# Nanobody changes against a calponin-homology domain

The target is a calponin-homology (CH) domain-containing protein from Rhabditida.

Target sequence: MAARTNMFKQMDRVNSSTSPRLMNPNSIKDALLRWVQSRIQGYPNVNVTNFSSSWADGMAFCALIHRFAPDAFDFNKLDAKNRRQNFELAFRVAEEHGICPLLEVDDMILMGDRPDWKCVFTYVQCFYKQFRDHP

Starting nanobody, numbered sequentially along the chain: QVQLQESGGGLVQAGGSLRLSCAASGSILDMITLGWYRQAPGKQRELVAVIQFGRTGYADSVKGRFTISRDNAKNTVYLQMDSLRPEDTAVYYCNARLWAGPGERYWGQGTQVTVSS

Computed backbone of the complex, before any changes:
């Protein structure tokens, strides 16, 4: 039985359901964004401000996985211009560390500078779930 | 399990149009991405169009000519193909990736598009 819960469906339920109705429906998104920013503090030339264009060159994914797997590769050898290589590296290392490979490199490349924020957000939530107890 | 069924292929003259449909047996809201691939004889399968909810991306070879869209109520993905060229001749496959599970991909059986000169 494959009873895996679609995280996007979970977000839909949160947005539709409950008291208190004063909850900002973006509060989960903002909290995850702050978590990412905190964890990648100190990574050069990585400035995450959203779940779309900030991730388009793959450098943010590399920084995030490197923060939790610093021996997996040398972050300082990466180049933002090598988008395909950055995605390939980040997604491979993330999978090796238990992150479900929800995004595919070819899809991200075709989306260019504007990947869909819900897809990126959902994938980054997997990092949070995996690493939320990591110092 | 998701089943995908393509339809709408056929023979068309160059400059013509076709609209491919891909009907899913389950809700396409469970799918993180939906795409159209094609494979011409003797060529590798290539991704030509992708849709992630409200945003789309296209291979350079089809930009401006092909349009991917989705109808969530009908659980159907479309590929509108305009200004068709003989080099667009291929078997076209619908593909979906689910939110759940690493690399779970579902493929249709394909629909032939033949563009005559």
């Amino acid at each position: 039985m494959a009873a895996r819960t679609n995280m996007f469906k979970q977000m839909d339920r949160v947005n539709s359901s409950t008291s208190p109705r004063l909850m900002n429906p973006n509060s989960i998104k903002d909290a995850l964004l702050r978590w990412v920013q905190s964890r990648i503090q100190g990574y050069p030339n990585v400035n995450v401000t959203n779940f779309s264009s900030s991730w388009a060159d793959g450098m943010a994914f590399c920084a995030l996985i490197h923060r939790f797997a610093p021996d997996a590769f040398d972050f300082n050898k990466l180049d933002a211009k090598n988008r395909r290589q950055n995605f390939e590296l980040a997604f491979r290392v993330a999978e090796e560390h238990g992150i479900c490979p929800l995004l595919e490199v070819d899809d991200m490349i075709l989306m260019g500078d504007r990947p869909d924020w819900k897809c990126v957000f959902t994938y980054v939530q997997c990092f949070y779930k995996q690493f939320r107890d990591h110092p | 399990q998701v089943q995908l069924q393509e339809s709408g292929g056929g023979l068309v003259q160059a400059g013509g149009s076709l609209r491919l449909s891909c009907a899913a047996s389950g809700s396409i809201l469970d799918m993180i991405t939906l795409g159209w691939y094609r494979q011409a004889p003797g060529k590798q399968r290539e991704l030509v169009a992708v849709i992630q909810f409200g945003r789309t991306g296209y291979a350079d070879s089809v930009k401006g000519r092909f349009t991917i869209s989705r109808d969530n109520a009908k659980n159907t993905v479309y590929l509108q193909m305009d200004s068709l060229r003989p080099e667009d001749t291929a078997v076209y496959y619908c593909n979906a990736r689910l939110w759940a599970g690493p690399g779970e991909r579902y493929w249709g059986q394909g629909t032939q598009v033949t563009v005559s000169s």

All structures and outcomes here are computed predictions, and no binding has been measured.

## V to I at position 50, R to S at position 105

The nanobody's V50, in CDR2, rests against target L110, while R105, in CDR3, forms a salt bridge with target E104. What follows from these substitutions?

The modelled interface deteriorates, and the starting design remains the current lead. The candidate cannot be placed reliably on the target. Serine cannot supply the salt bridge, a plausible cause, though isoleucine may also contribute.

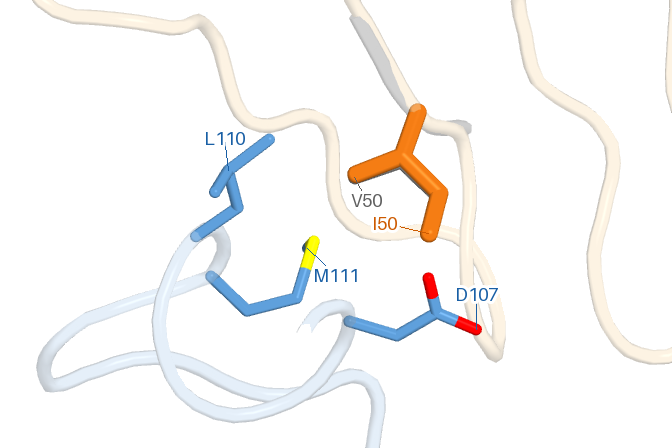
V to I at position 50, overlaid on the earlier pose near target D107, L110 and M111, with the old side chain gray, the new orange and target residues blue. In every panel, a dashed line is a polar contact in that particular model; some don't hold up in repeat predictions, and the text doesn't count them.

## Q to M at position 52, F to N at position 53

In CDR2, Q52 touches target M111, D116 and C119 and hydrogen-bonds to the D116 backbone. F53 lies against target D116, K118 and C119. How does exchanging both play out?

Predicted affinity rises sharply, and this candidate becomes the current lead. M52 keeps the same neighbours without the hydrogen bond, while N53 forms one with D116. Methionine may suit the sulfur-containing patch, and asparagine the acidic aspartate, but their contributions cannot be separated.

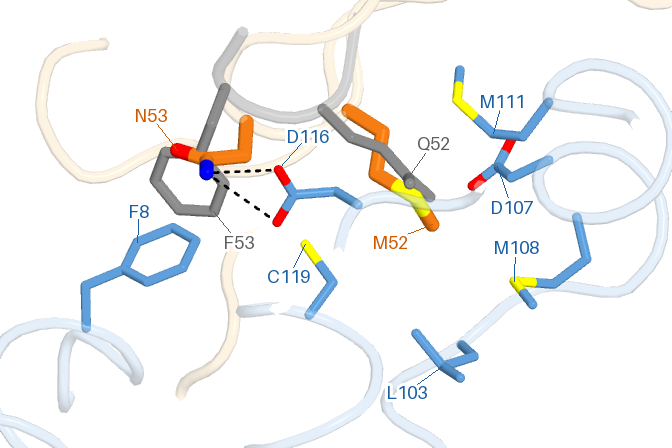
Q to M at position 52 and F to N at position 53, with target M111, D116 and C119.

## W to Y at position 99, R to Y at position 105

CDR3's W99 contacts target F8, C119 and T122, and R105 pairs with target E104. What happens with tyrosine at both sites?

The changes are predicted to impair binding severely and are dropped. No dependable binding arrangement emerges. Tyrosine offers less surface than tryptophan and lacks arginine's charge, so either loss could matter.

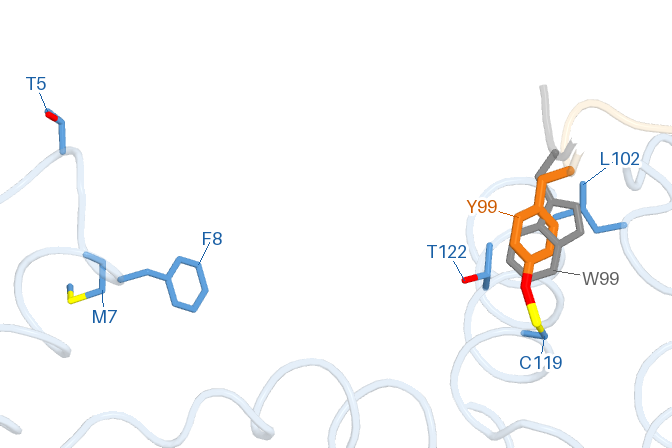
W to Y at position 99, near target F8, C119 and T122.

## G to E at position 54, R to K at position 97

G54 in CDR2 only grazes target D116. R97 in CDR3 forms salt bridges with target E104 and D107. What do glutamate and lysine do here?

They are predicted to strengthen binding, and both enter the current lead. The E54 backbone hydrogen-bonds to D116. K97 keeps the E104 bridge, gives up D107, and hydrogen-bonds to the backbone of target P101 and L102. Nanobody M52 also trades D116 for target M108. The added hydrogen bonds may explain the joint gain.

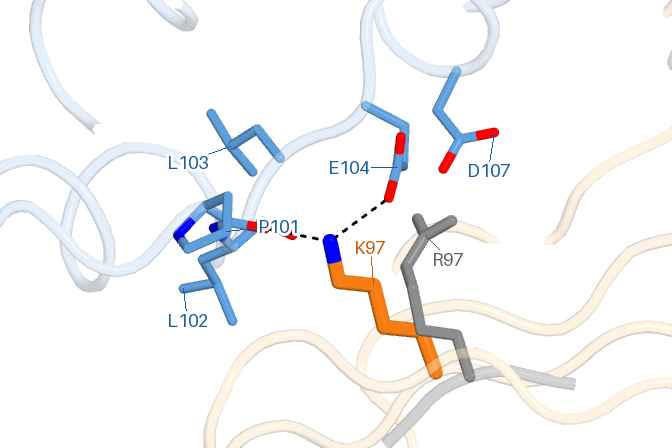
R to K at position 97, with target P101, L102, E104 and D107.

## N to S at position 53

The nanobody's N53 sits against target D116 and hydrogen-bonds to it. How does a smaller polar residue compare?

Predicted affinity falls, so asparagine stays. S53 makes only faint contact with target D116, K118 and C119, probably being too short to keep the bond. A new salt bridge between nanobody E54 and target K118 does not make up the difference.

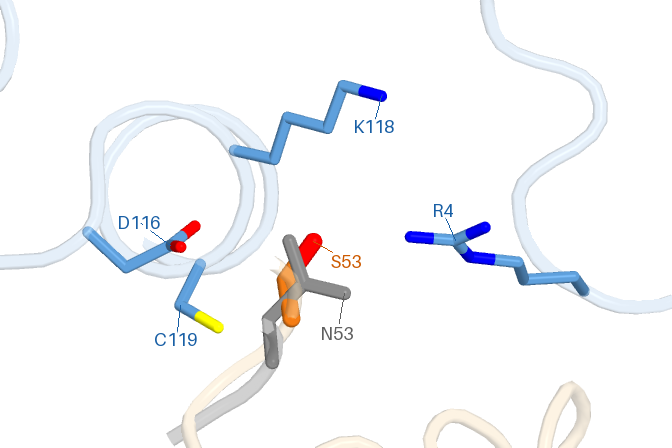
N to S at position 53, beside target D116, K118 and C119.

## G to N at position 57, G to S at position 103

G57 in CDR2 skims target L110 and M111, and G103 in CDR3 skims target C100 and P101. What is the effect of giving both side chains?

The modelled interface deteriorates, and the glycines are kept. N57 hydrogen-bonds to the L110 backbone and touches M111, while S103 meets P101. However, the bonds from nanobody E54 to target D116 and K97 to target L102 disappear. Losing glycine's flexibility may disturb the loops.

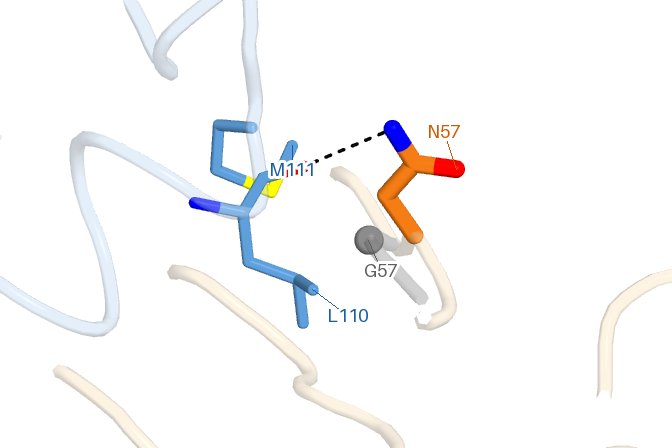
G to N at position 57, next to target L110 and M111.

## N to Y at position 53

The current lead hydrogen-bonds to target D116 through N53. How does a large aromatic residue fare there?

Tyrosine is predicted to weaken binding and is not adopted. Y53 lies against target D116 and K118 without the hydrogen bond, and nanobody E54 again pairs with K118. With both smaller and larger replacements doing worse, asparagine's bonding geometry seems to matter more than bulk.

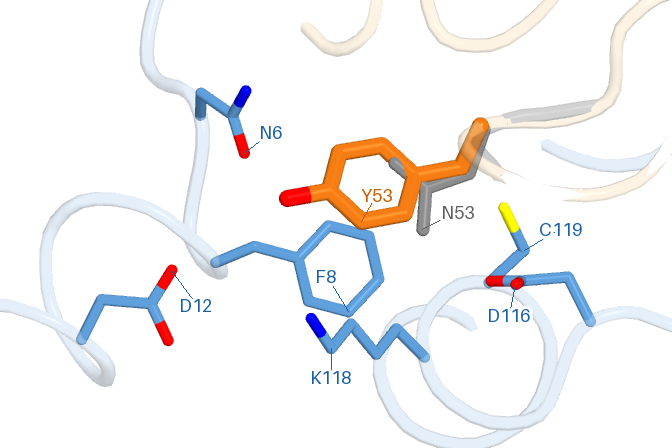
N to Y at position 53 near target D116, K118 and C119, with the old nanobody overlaid on the new pose.

## I to G at position 32, A to K at position 59

I32 in CDR1 nestles against target L102 and C119, while A59 in CDR2 hardly reaches target L110. What comes of shrinking one and lengthening the other?

Predicted affinity drops, leaving the current lead in place. The nanobody shifts, G32 merely brushes target F8, and K59 stays peripheral. Removing isoleucine's hydrophobic support is the likelier cause, although it is not tested alone.

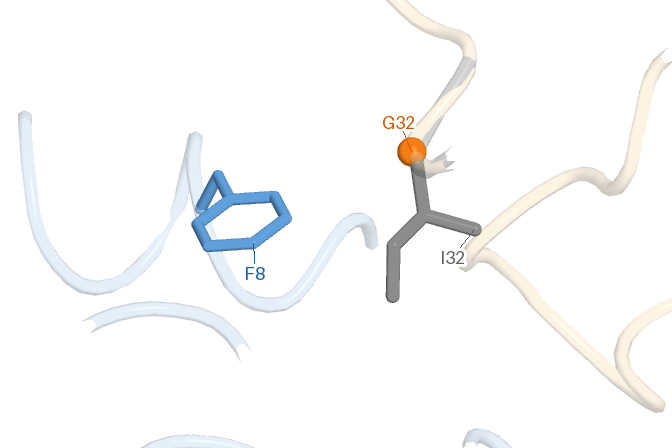
I to G at position 32 near target F8, with the old nanobody overlaid on the new pose.

## V to R at position 50, Y to F at position 58

Both CDR2 residues face target L110, V50 closely and Y58 loosely. What results from adding a charge and removing a hydroxyl?

This pair is predicted to impair binding and is set aside. R50 forms salt bridges with target E104 and D107, while F58 remains marginal. Position 50 loses its L110 contact, and nanobody M52 loses target M108. The new charge pairs may not repay the lost hydrophobic contact.

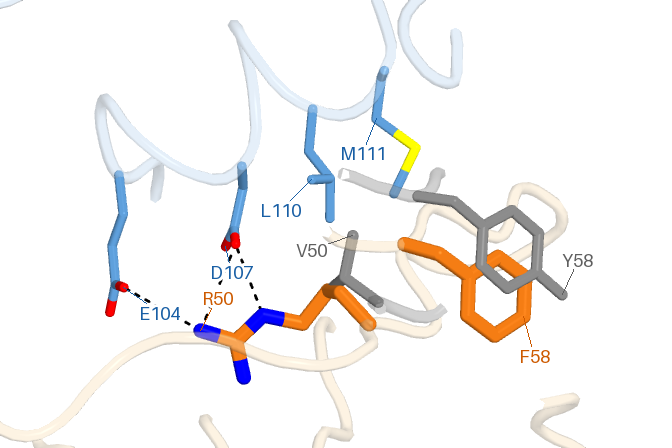
V to R at position 50 and Y to F at position 58, with target E104, D107, L110 and M111.

## R to L at position 55, R to N at position 105

R55 in CDR2 lies along target R114 and D116, hydrogen-bonding to the R114 backbone. R105 bridges to target E104. What if both become neutral?

Predicted affinity falls steeply, and both arginines stay. The prediction settles on no trustworthy placement. Leucine's side chain cannot hydrogen-bond and asparagine cannot form a salt bridge, so separate polar anchors are probably lost together.

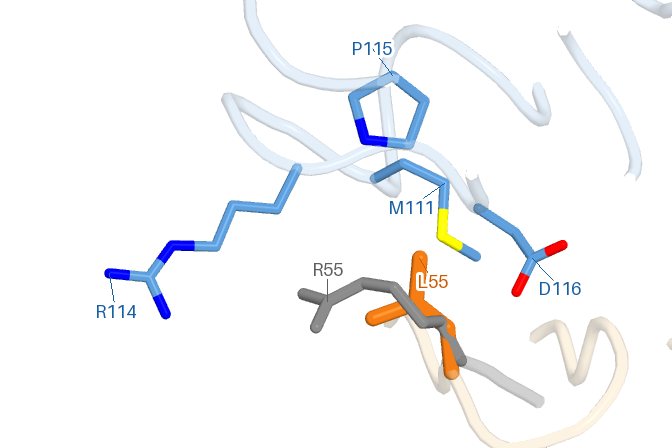
R to L at position 55, overlaid on the earlier pose near target M111, R114, P115 and D116.

## N to K at position 53, Y to T at position 58

The nanobody's N53 bonds to the acidic target D116, and Y58 sits lightly by target L110. How do lysine and threonine perform?

The modelled interface deteriorates, so neither is carried forward. K53 makes a backbone hydrogen bond with D116 but no salt bridge, lying instead against target K118 and C119. T58 adds little contact. The result fits a preference for asparagine at 53, though threonine may share responsibility.

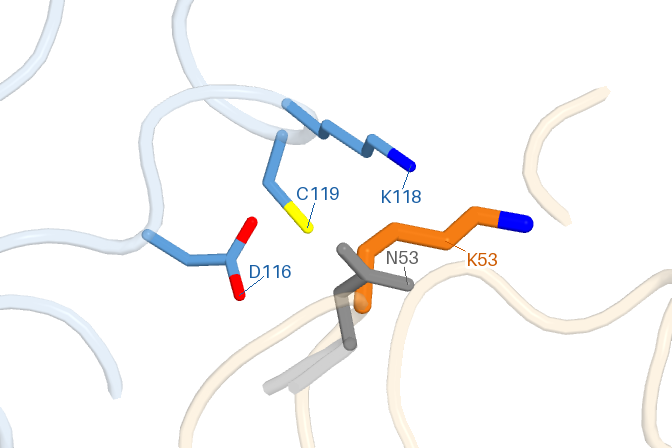
N to K at position 53, with target D116, K118 and C119.

## G to R at position 57, G to S at position 103

The nanobody's G57 lies just within reach of target L110 and M111, as G103 does of target C100 and P101. What happens when arginine accompanies the serine?

The candidate is predicted to weaken binding greatly and is discarded. Its position on the target is uncertain. It differs from the earlier N57 and S103 candidate only at 57, so arginine accounts for the extra penalty, perhaps through crowding.

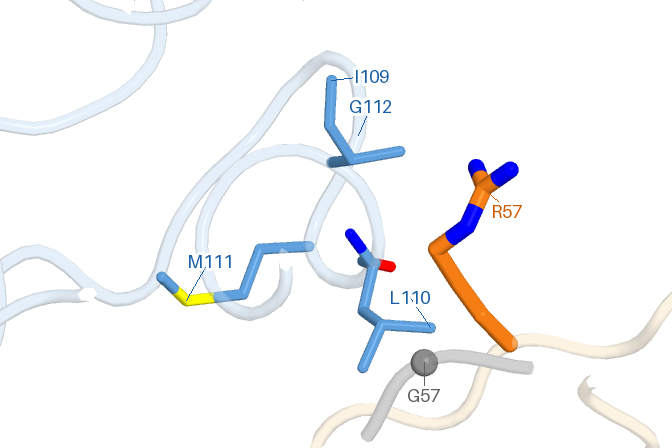
G to R at position 57, near target I109, L110, M111 and G112.

## T to I at position 56

T56 in CDR2 makes only glancing contact with target M111. What does a hydrophobic replacement do?

The modelled interface improves, making this the current lead. I56 itself still only grazes M111, but neighbouring R55 now rests against that methionine. Nanobody V50 loosens from target L110, and K97 loses its bond to target L102. The benefit may be indirect, and the contacts do not fully explain it.

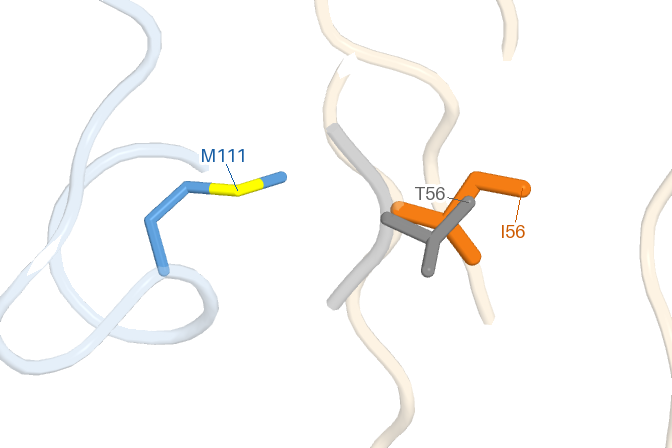
T to I at position 56, beside target M111.

## P to H at position 102

The nanobody's P102, in CDR3, lightly brushes target C100 and P101. How does histidine compare?

Predicted affinity is essentially unchanged, and the current lead keeps proline. H102 is just as loosely engaged, though nanobody V50 regains target L110. This peripheral position probably contributes little with either residue.

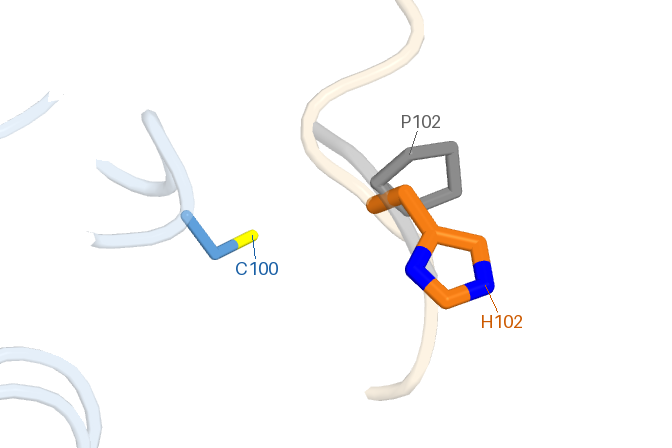
P to H at position 102, near target C100.

## I to P at position 32, R to K at position 105

The nanobody's I32 contacts target L102 and C119, while R105 lies against target E104 in a salt bridge. What do proline and lysine bring?

Together they are predicted to impair binding, and neither is kept. P32 retains only a faint touch on C119, echoing glycine's loss of hydrophobic contact. K105 preserves the salt bridge. Unlike the candidates with a neutral residue at 105, this one can still be placed, which suggests the charge helps anchor it.

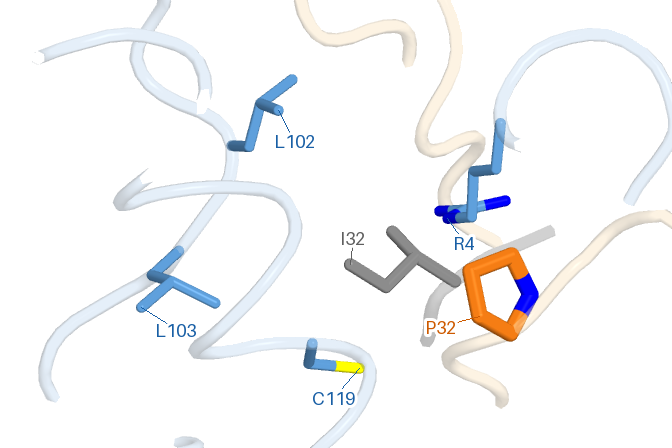
I to P at position 32, with target L102, L103 and C119.

## V to I at position 50, I to V at position 56

In the current lead, V50 loosely touches target D107, L110 and M111, and I56 grazes M111. What follows from swapping them?

Predicted affinity declines, and the swap is rejected. I50 sits more closely against D107 and L110, and V56 remains peripheral, but nanobody R55 loses M111. That contact arrived with I56, so its loss may matter, though isoleucine at 50 could also be responsible.

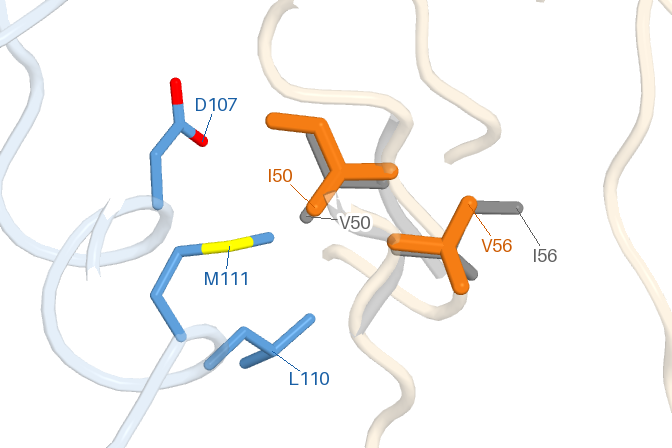
V to I at position 50 and I to V at position 56, with target D107, L110 and M111.

## The resulting design

The best design overall carries Q to M at position 52, F to N at position 53, G to E at position 54, T to I at position 56 and R to K at position 97. Its modelled interface improves greatly on the start and is predicted with confidence.

Final sequence: QVQLQESGGGLVQAGGSLRLSCAASGSILDMITLGWYRQAPGKQRELVAVIMNERIGYADSVKGRFTISRDNAKNTVYLQMDSLRPEDTAVYYCNAKLWAGPGERYWGQGTQVTVSS

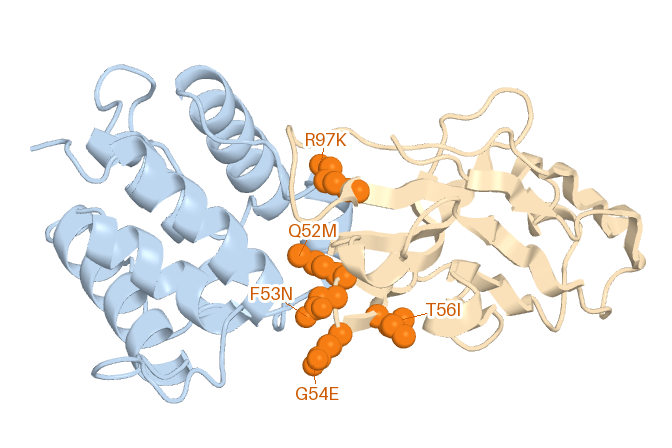
The whole final complex, with the target pale blue, the nanobody pale orange and side chains that differ from the start as orange spheres.

## What this target wants from a binder

The predictions favor a hydrophobic centre with well-placed polar anchors. Nanobody I32 covers target L102 and C119, M52 meets M108, M111 and C119, and W99 lies against K118, C119 and T122. Framework L47 contacts target D106 and L110.

Around target D116, they favor asparagine at nanobody position 53, supported by the E54 backbone and by R55 bonding to the backbone of target R114. Isoleucine is preferred to threonine at 56. At target E104, they favor positive side chains, supplied by nanobody K97 and R105.

The predictions argue against serine or tyrosine at 53 and arginine at 57. With less certainty, since these changes come in pairs, they also discourage removing the charge at 105, shrinking I32 or W99, replacing R55, enlarging V50 and giving up the glycines at 57 and 103. An added salt bridge alone does not ensure higher predicted affinity, so each new contact needs weighing against those it displaces.